Researcher: A mostly helical patch that mixes acidic, polar and oily side chains poses a chemical problem: a binder must cover the oily parts while compensating any polar group it strips of water. Our patch is on the ribosomal processing cysteine protease Prp from Eubacteriales, and the binder is an antibody Fv.

The target sequence is: MLTARFKLDRQDRVVSFHLDGHAGTAVKGENIICAAASAIAQTAIGSLQDIARIEPDYQAEDGLIRCQVLYNSEDRDQLIQAASLMGSVRIGCMQLEDSYGSQYITCIDER

The starting design is: VH: EVQLVQSGAEVKKPGDSLKISCKGSGYTFTDFFIGWVRQKPGKGLEWMGIINPHSGRARYSPSSLGQVSISVDKSISTAYLQWSSLKASDTAMYYCAREIDPEEAGPDSHALAYWGQGTLVTVSS VL: QSVLTQPPSVSAAPGQKVTISCSGSNSNIGLRLVSWYQQLPETAPKLLIYEDNKRPSGIPDRFSGSKSGTSATLGITGLQTGDEADYYCGTDPHGGKEGVFGTGTKVTVL

Predicted starting complex, target first:
């Protein structure tokens, strides 16, 4: 089972996300869901770098992807881009949960 | 043993509100999607919608969107189908059903493996 | 929206084979998983086939499913009087698309 944790700030922006597909009992076809979630997260990290021009604090390894953004830019467009890209990961993971079920991926919001 | 037990038959008038129930037992209720299927008199089966009981999020067929509400109460392992204003055309048998186990069917399958007995709703003027 | 078309009825004598077609399009049968359901008179439907051609536990192997292109087929061999029922094909909900049932086929045992 994959767990997707999202830390939200007071403005409801995603400050960080943590995808943990740690060991335990594998569900049949779980690998496909993990690959989809990984693609969503890594696309956002790459887009933060190449589109928003922000270097996030991130780690991407087998069974773990985490990413954090500080939202400390003075450029409003850059802040909106970063918030949208980070938010897209939460939306994408929720869509996976809605399509496949919580036994494949569970989304958790934290403040 | 997986069981889905639905609330009893209803006789209503156009304009009435109604909430019918589907109680799941013999499994972890929040682990499986619940679908709602209707069957109008003498007609075939028609998807109404599907809900993830863990998240509480539902998806609706085009004919059901905005016409009914699908919800759950996790604390009593119960799914609901609810109308704010019934029409005569809502006269039908309503089934709840639980999806097949993912161990059997993989992540893409939502085949309806377990069915409730049905709730007959009659709406007459 | 999309329609899965089945013949209204088929019939055969006991012991014979019947096939029930389910015609759709690439966007439903071609790209989606097909399930088949049996509805005996005055009862709830029962799952016969999932994932195009797989049987759940307790379904005898005289029920079979197949898919080719935009058509799916349910086969029933060794037809018995207890098989007299309505049969529905359907695509499962997935990826934000709702499920769809076929128009239904009444099987009559002569």
């Amino acid at each position: 089972m994959l767990t997707a944790r999202f830390k939200l700030d007071r403005q409801d922006r995603v400050v960080s996300f943590h995808l943990d597909g740690h060991a335990g009992t594998a569900v049949k076809g779980e690998n496909i869901i993990c690959a989809a979630a990984s693609a969503i997260a890594q696309t956002a990290i790459g887009s933060l770098q190449d589109i928003a021009r922000i270097e996030p604090d991130y780690q991407a390894e087998d069974g773990l992807i985490r990413c954090q953004v500080l939202y400390n830019s003075e450029d409003r467009d850059q802040l909106i881009q970063a918030a949208s890209l980070m938010g897209s990961v939460r939306i994408g993971c929720m869509q996976l949960e809605d399509s496949y079920g919580s036994q494949y991926i569970t989304c958790i919001d934290e403040r | 043993e997986v069981q889905l037990v639905q609330s009893g038959a209803e006789v209503k008038k156009p304009g009435d509100s109604l909430k019918i129930s589907c109680k799941g037992s013999g499994y972890t209720f929040t682990d499986f999607f619940i679908g709602w299927v209707r069957q109008k008199p003498g007609k075939g089966l028609e998807w109404m919608g599907i809900i993830n009981p863990h998240s509480g999020r539902a998806r609706y067929s085009p004919s059901s969107l905005g016409q009914v509400s699908i919800s759950v109460d996790k604390s009593i392992s119960t799914a609901y189908l609810q109308w704010s204003s019934l029409k005569a055309s809502d006269t039908a048998m309503y089934y709840c059903a639980r999806e097949i186990d993912p161990e059997e069917a993989g992540p893409d399958s939502h085949a309806l493996a377990y069915w409730g007995q049905g709730t007959l709703v009659t709406v007459s003027s | 929206q999309s329609v899965l078309t089945q013949p209204p009825s088929v019939s055969a004598a006991p012991g014979q084979k019947v096939t029930i077609s389910c015609s759709g399009s690439n966007s439903n049968i071609g790209l989606r998983l097909v399930s088949w359901y049996q509805q005996l008179p005055e009862t709830a439907p029962k799952l016969l086939i999932y994932e195009d051609n797989k049987r759940p536990s307790g379904i005898p192997d005289r029920f079979s499913g197949s898919k080719s292109g935009t058509s799916a087929t349910l086969g029933i061999t060794g037809l018995q009087t207890g098989d007299e029922a309505d049969y529905y094909c359907g695509t499962d909900p997935h990826g934000g698309k709702e499920g769809v049932f076929g128009t239904g086929t009444k099987v009559t045992v002569l």

Modeller: All structures and binding effects here are predicted, and none is measured. HC and LC mark the antibody's heavy and light chains, each numbered sequentially. Each step is compared with the parent, the best design so far.

Researcher: Should HC P to M at position 107, in CDR-H3, be considered a gain-of-binding replacement?

Modeller: No, it is predicted to lose binding, so the parent stays. Neither the starting design nor this variant can be placed reliably on the target, so contacts cannot explain the loss.

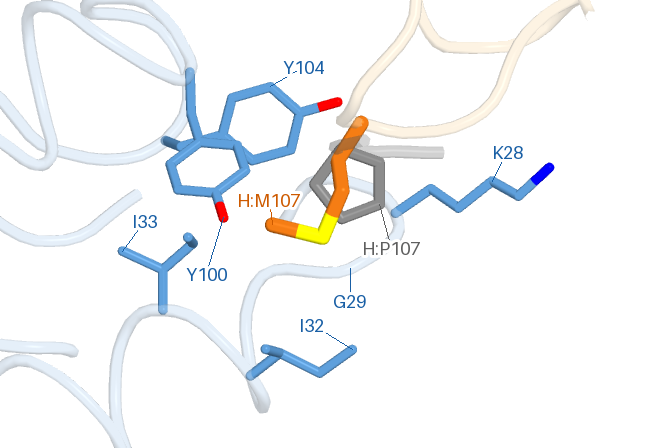
HC P to M at position 107 is shown with the old side chain gray, the new one orange and target residues, including I33, Y100 and Y104, blue. These views use one predicted model apiece and draw its polar contacts as dashes; the text goes by what most predictions agree on, which may be fewer bonds.

Researcher: Does HC R to N at position 59, in CDR-H2, raise, lower or preserve binding?

Modeller: It lowers predicted binding, and arginine stays. A long, positive side chain becomes short and neutral, but neither design has a dependable pose to interpret.

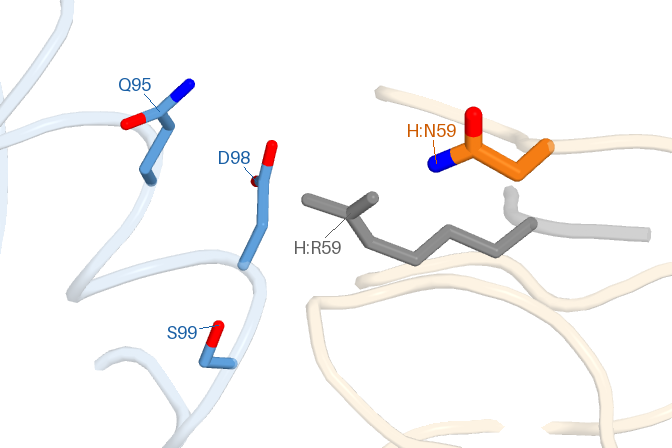
HC R to N at position 59 is shown with target Q95, D98 and S99.

Researcher: HC N to D at position 52, also in CDR-H2: keep or toss?

Modeller: Toss; computed binding worsens. Aspartate adds negative charge with little change in shape. With the placement still unresolved, no contact accounts for the result.

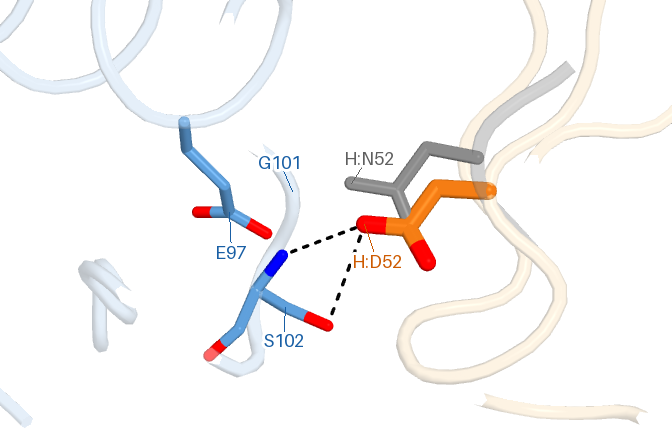
HC N to D at position 52 is shown with target E97, G101 and S102.

Researcher: Do LC H to F at position 94 and LC G to F at position 95, together in CDR-L3, gain binding?

Modeller: Yes, a gain is predicted, and this becomes the parent. A credible pose now emerges. Both phenylalanines rest against target S99 and Y100, while LC F95 also meets target L96 and makes a backbone hydrogen bond to target S99. The rings plausibly supply a nonpolar anchor that histidine and glycine do not, though neither replacement can be credited alone.

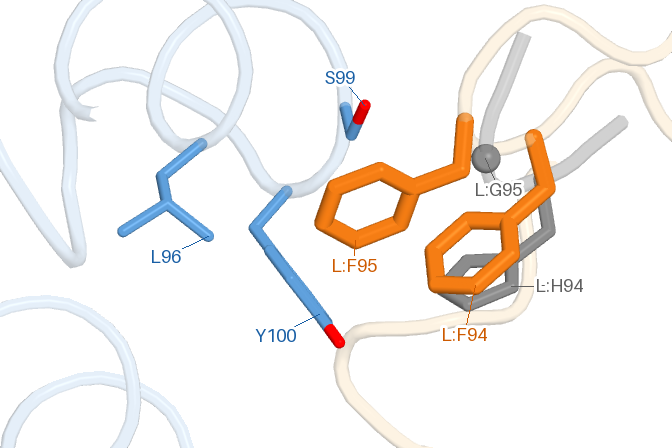
LC H to F at position 94 and G to F at position 95 are shown with target L96, S99 and Y100.

Researcher: Tell me whether HC F to S at position 33, in CDR-H1, raises, lowers or preserves binding.

Modeller: It lowers predicted binding sharply, so phenylalanine stays. The parent's ring lies against target D98, S99 and G101, whereas the serine variant has no reliable placement. A small polar side chain probably leaves that surface uncovered.

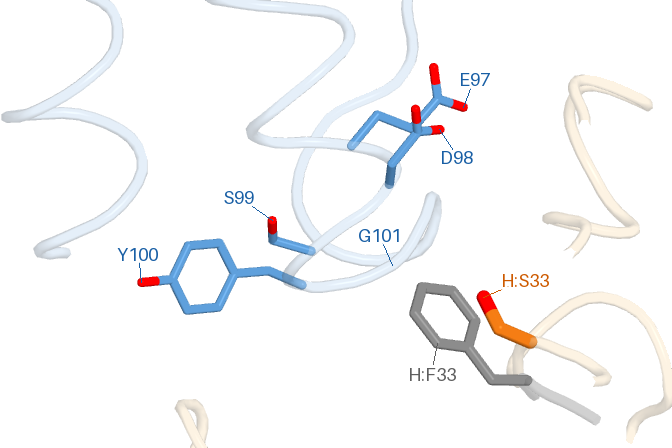
HC F to S at position 33 is shown with target D98, S99 and G101.

Researcher: HC F to L at position 33 with HC R to K at position 59: keep or toss?

Modeller: Toss both; modelled binding is far worse. The parent has the ring's packing and a hydrogen bond from HC R59 to the backbone of target D98, while the variant's pose is uncertain. Conserving hydrophobicity and charge seems insufficient, but this pair cannot tell us which replacement matters.

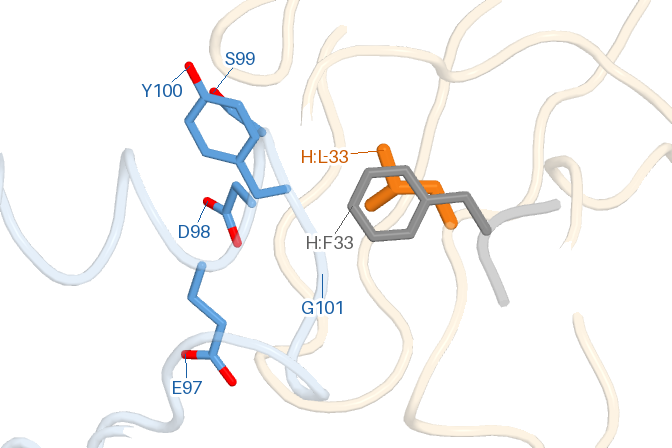
HC F to L at position 33, from the paired replacement, is shown with target D98, S99 and G101.

Researcher: Is HC F to L at position 33 a gain on its own?

Modeller: No, the predicted loss is large, and the parent stands. Again the pose becomes unreliable, so leucine alone suffices for a severe loss and the lysine's effect remains unknown. Since serine and leucine both fall short, I infer that target D98, S99 and G101 suit a broad, flat ring.

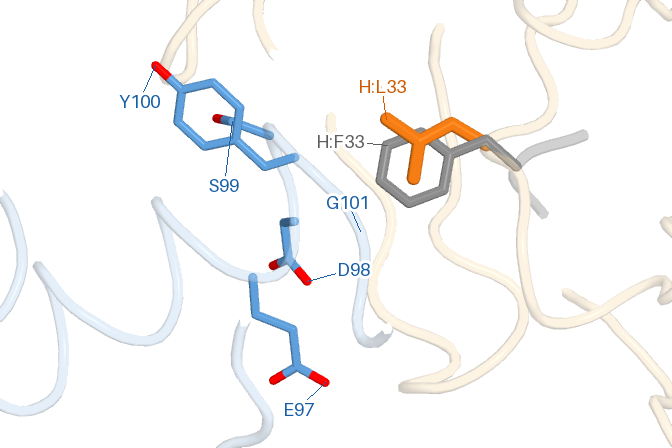
HC F to L at position 33 alone is shown with target residues E97 through G101.

Researcher: Does HC R to K at position 57, in CDR-H2, with HC G to V at position 106, in CDR-H3, raise, lower or preserve binding?

Modeller: It greatly lowers computed binding, so neither is retained. In the parent, HC R57 lies against target M94 and D98 and forms salt bridges with target E97 and D98, while HC G106 only grazes target K28. The variant has no convincing pose. Lysine may span two acids less well than arginine's forked head, or valine may restrict the loop; these causes cannot be separated.

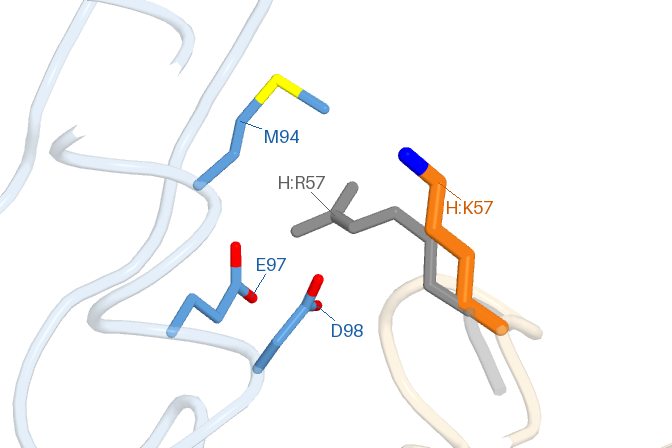
HC R to K at position 57 is shown with target M94, E97 and D98.

Researcher: HC P to M at position 107, now on the current parent: keep or toss?

Modeller: Keep; predicted binding improves, giving a new parent. Proline already contacts target I33, Y100 and Y104. Methionine retains those partners and reaches target G29, suggesting that its flexible, nonpolar chain fits this oily patch better. Elsewhere, HC N52 and S55 gain hydrogen bonds to target D98. The same replacement is unfavorable in the starting design, so its benefit apparently depends on the LC phenylalanine pair establishing a pose.

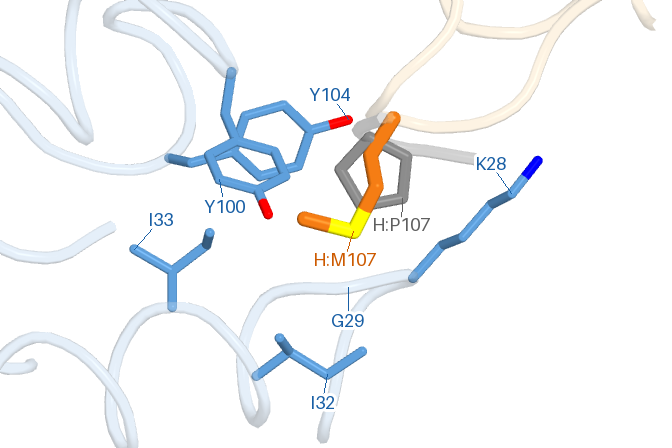
HC P to M at position 107 is shown with target G29, I33, Y100 and Y104.

Researcher: Should LC K to F at position 97, in CDR-L3, count as a gain?

Modeller: Yes, it gains modelled binding and joins the parent. A positive side chain becomes aromatic, but neither touches the target consistently, so the contacts leave this gain unexplained.

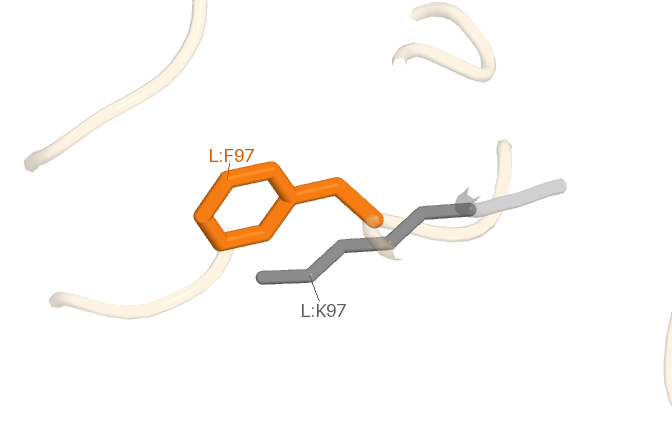
LC K to F at position 97 is shown with no target residue close enough to draw.

Researcher: Does HC S to Q at position 55, in CDR-H2, raise, lower or preserve binding?

Modeller: It lowers predicted binding, so serine stays. Serine hydrogen-bonds to target D98. The longer glutamine instead rests against target E97 and hydrogen-bonds to it and to the backbone of target C107, while HC N52 also loses its bond to target D98. The new contacts seem not to repay the disruption around that aspartate.

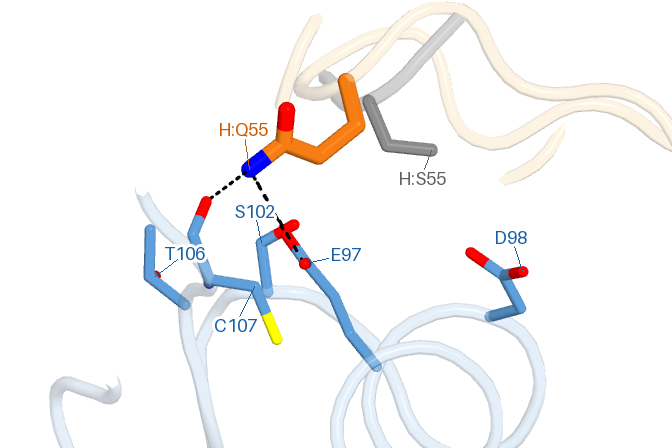
HC S to Q at position 55 is shown with target E97, D98 and C107.

Researcher: HC S to E at position 55 with LC F to L at position 94: keep or toss?

Modeller: Toss; expected binding worsens greatly. In the parent, serine bonds to target D98 and the ring covers target S99 and Y100, but the variant cannot be placed with confidence. Glutamate may repel the target's nearby acids, and leucine gives up aromatic packing. Either or both could be responsible.

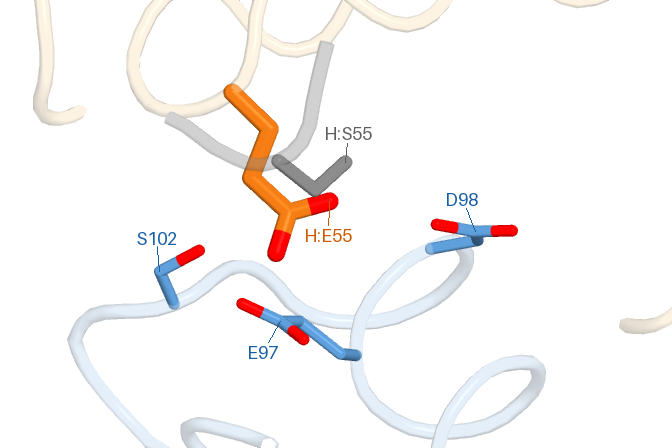
HC S to E at position 55 is shown with target E97, D98 and S102.

Researcher: Is HC H to Y at position 54, in CDR-H2, with LC G to N at position 96, in CDR-L3, a gain-of-binding variant?

Modeller: Yes, it is predicted to gain binding, and both enter the parent. Histidine touches and hydrogen-bonds to target S102; tyrosine keeps the packing without the bond. Asparagine just brushes target Q95, where glycine has no lasting target contact. These small changes do not clearly explain the gain or assign it to either replacement.

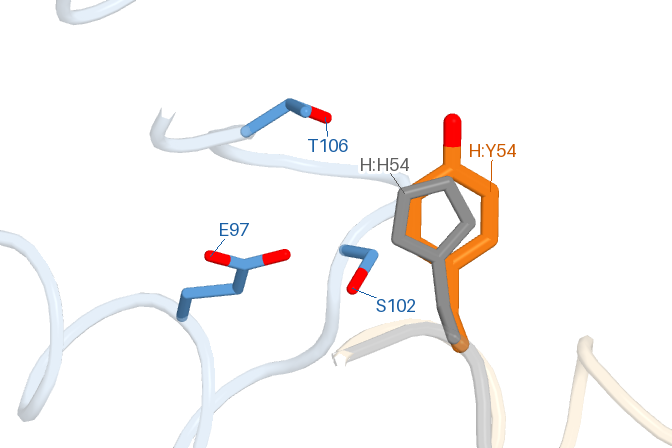
HC H to Y at position 54 is shown with target E97, S102 and T106.

Researcher: Does HC Y to F at position 54 with LC F to T at position 94 raise, lower or preserve binding?

Modeller: It lowers computed binding steeply, so the parent is unchanged. HC Y54 sits against target S102 and LC F94 against target S99 and Y100, but the variant lacks a trustworthy pose. Both variants that replace LC F94 fare badly, hinting that its ring matters. Each carries another replacement, however, and here the missing tyrosine hydroxyl could contribute.

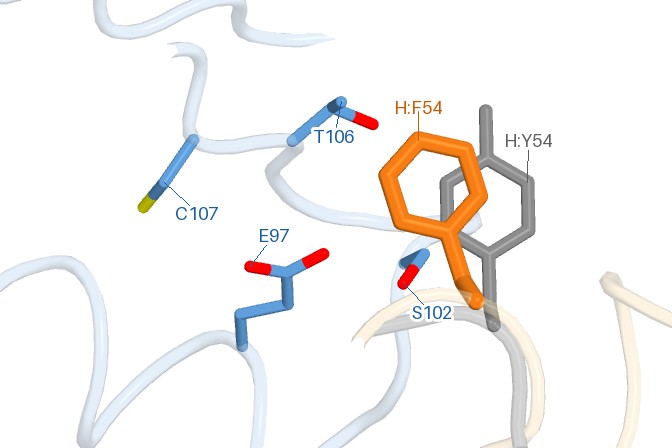
HC Y to F at position 54 is shown with target E97, S102, T106 and C107.

Researcher: HC D to H at position 108, in CDR-H3: keep or toss?

Modeller: Toss; predicted binding worsens. Histidine settles against target Y100, which aspartate scarcely reaches, and HC R59 gains packing with target D98. However, HC N52 and S55 lose their hydrogen bonds to target D98. As with glutamine at HC position 55, losing those bonds may outweigh added contact.

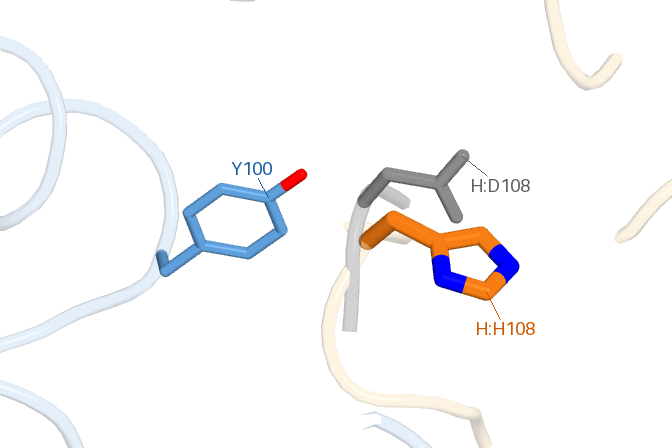
HC D to H at position 108 is shown with target Y100.

Researcher: Which design is best overall?

Modeller: The current parent, which carries HC Y54 and M107 with LC F94, F95, N96 and F97. Its predicted binding is far better than the starting design's, with moderate confidence in the interface.

Its sequence is: VH: EVQLVQSGAEVKKPGDSLKISCKGSGYTFTDFFIGWVRQKPGKGLEWMGIINPYSGRARYSPSSLGQVSISVDKSISTAYLQWSSLKASDTAMYYCAREIDPEEAGMDSHALAYWGQGTLVTVSS VL: QSVLTQPPSVSAAPGQKVTISCSGSNSNIGLRLVSWYQQLPETAPKLLIYEDNKRPSGIPDRFSGSKSGTSATLGITGLQTGDEADYYCGTDPFFNFEGVFGTGTKVTVL

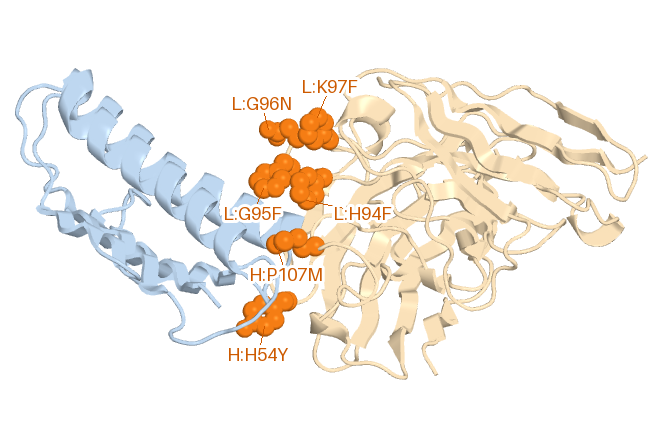
The whole final complex is shown with the target pale blue, the binder pale orange and side chains that differ from the start as orange spheres.

Researcher: What does this target want from a binder?

Modeller: The predictions favor aromatic rings around target S99: HC F33 beside target D98 and G101, and LC F94 and F95 against target Y100. With that pair present, they favor flexible, nonpolar HC M107 against target G29, I33, Y100 and Y104.

They also favor positive and neutral polar partners for the target's acids. HC R57 bridges target E97 and D98, while the short HC N52 and S55 hydrogen-bond to target D98. In support, HC R59 and H110 bond to the backbones of target D98 and S99 respectively, and HC Y54 rests on target S102.

The predictions argue against removing the ring at HC position 33, lengthening HC S55, or trading the hydrogen bonds to target D98 for extra packing. They also suggest preserving HC R57 and LC F94, although that evidence comes only from paired replacements.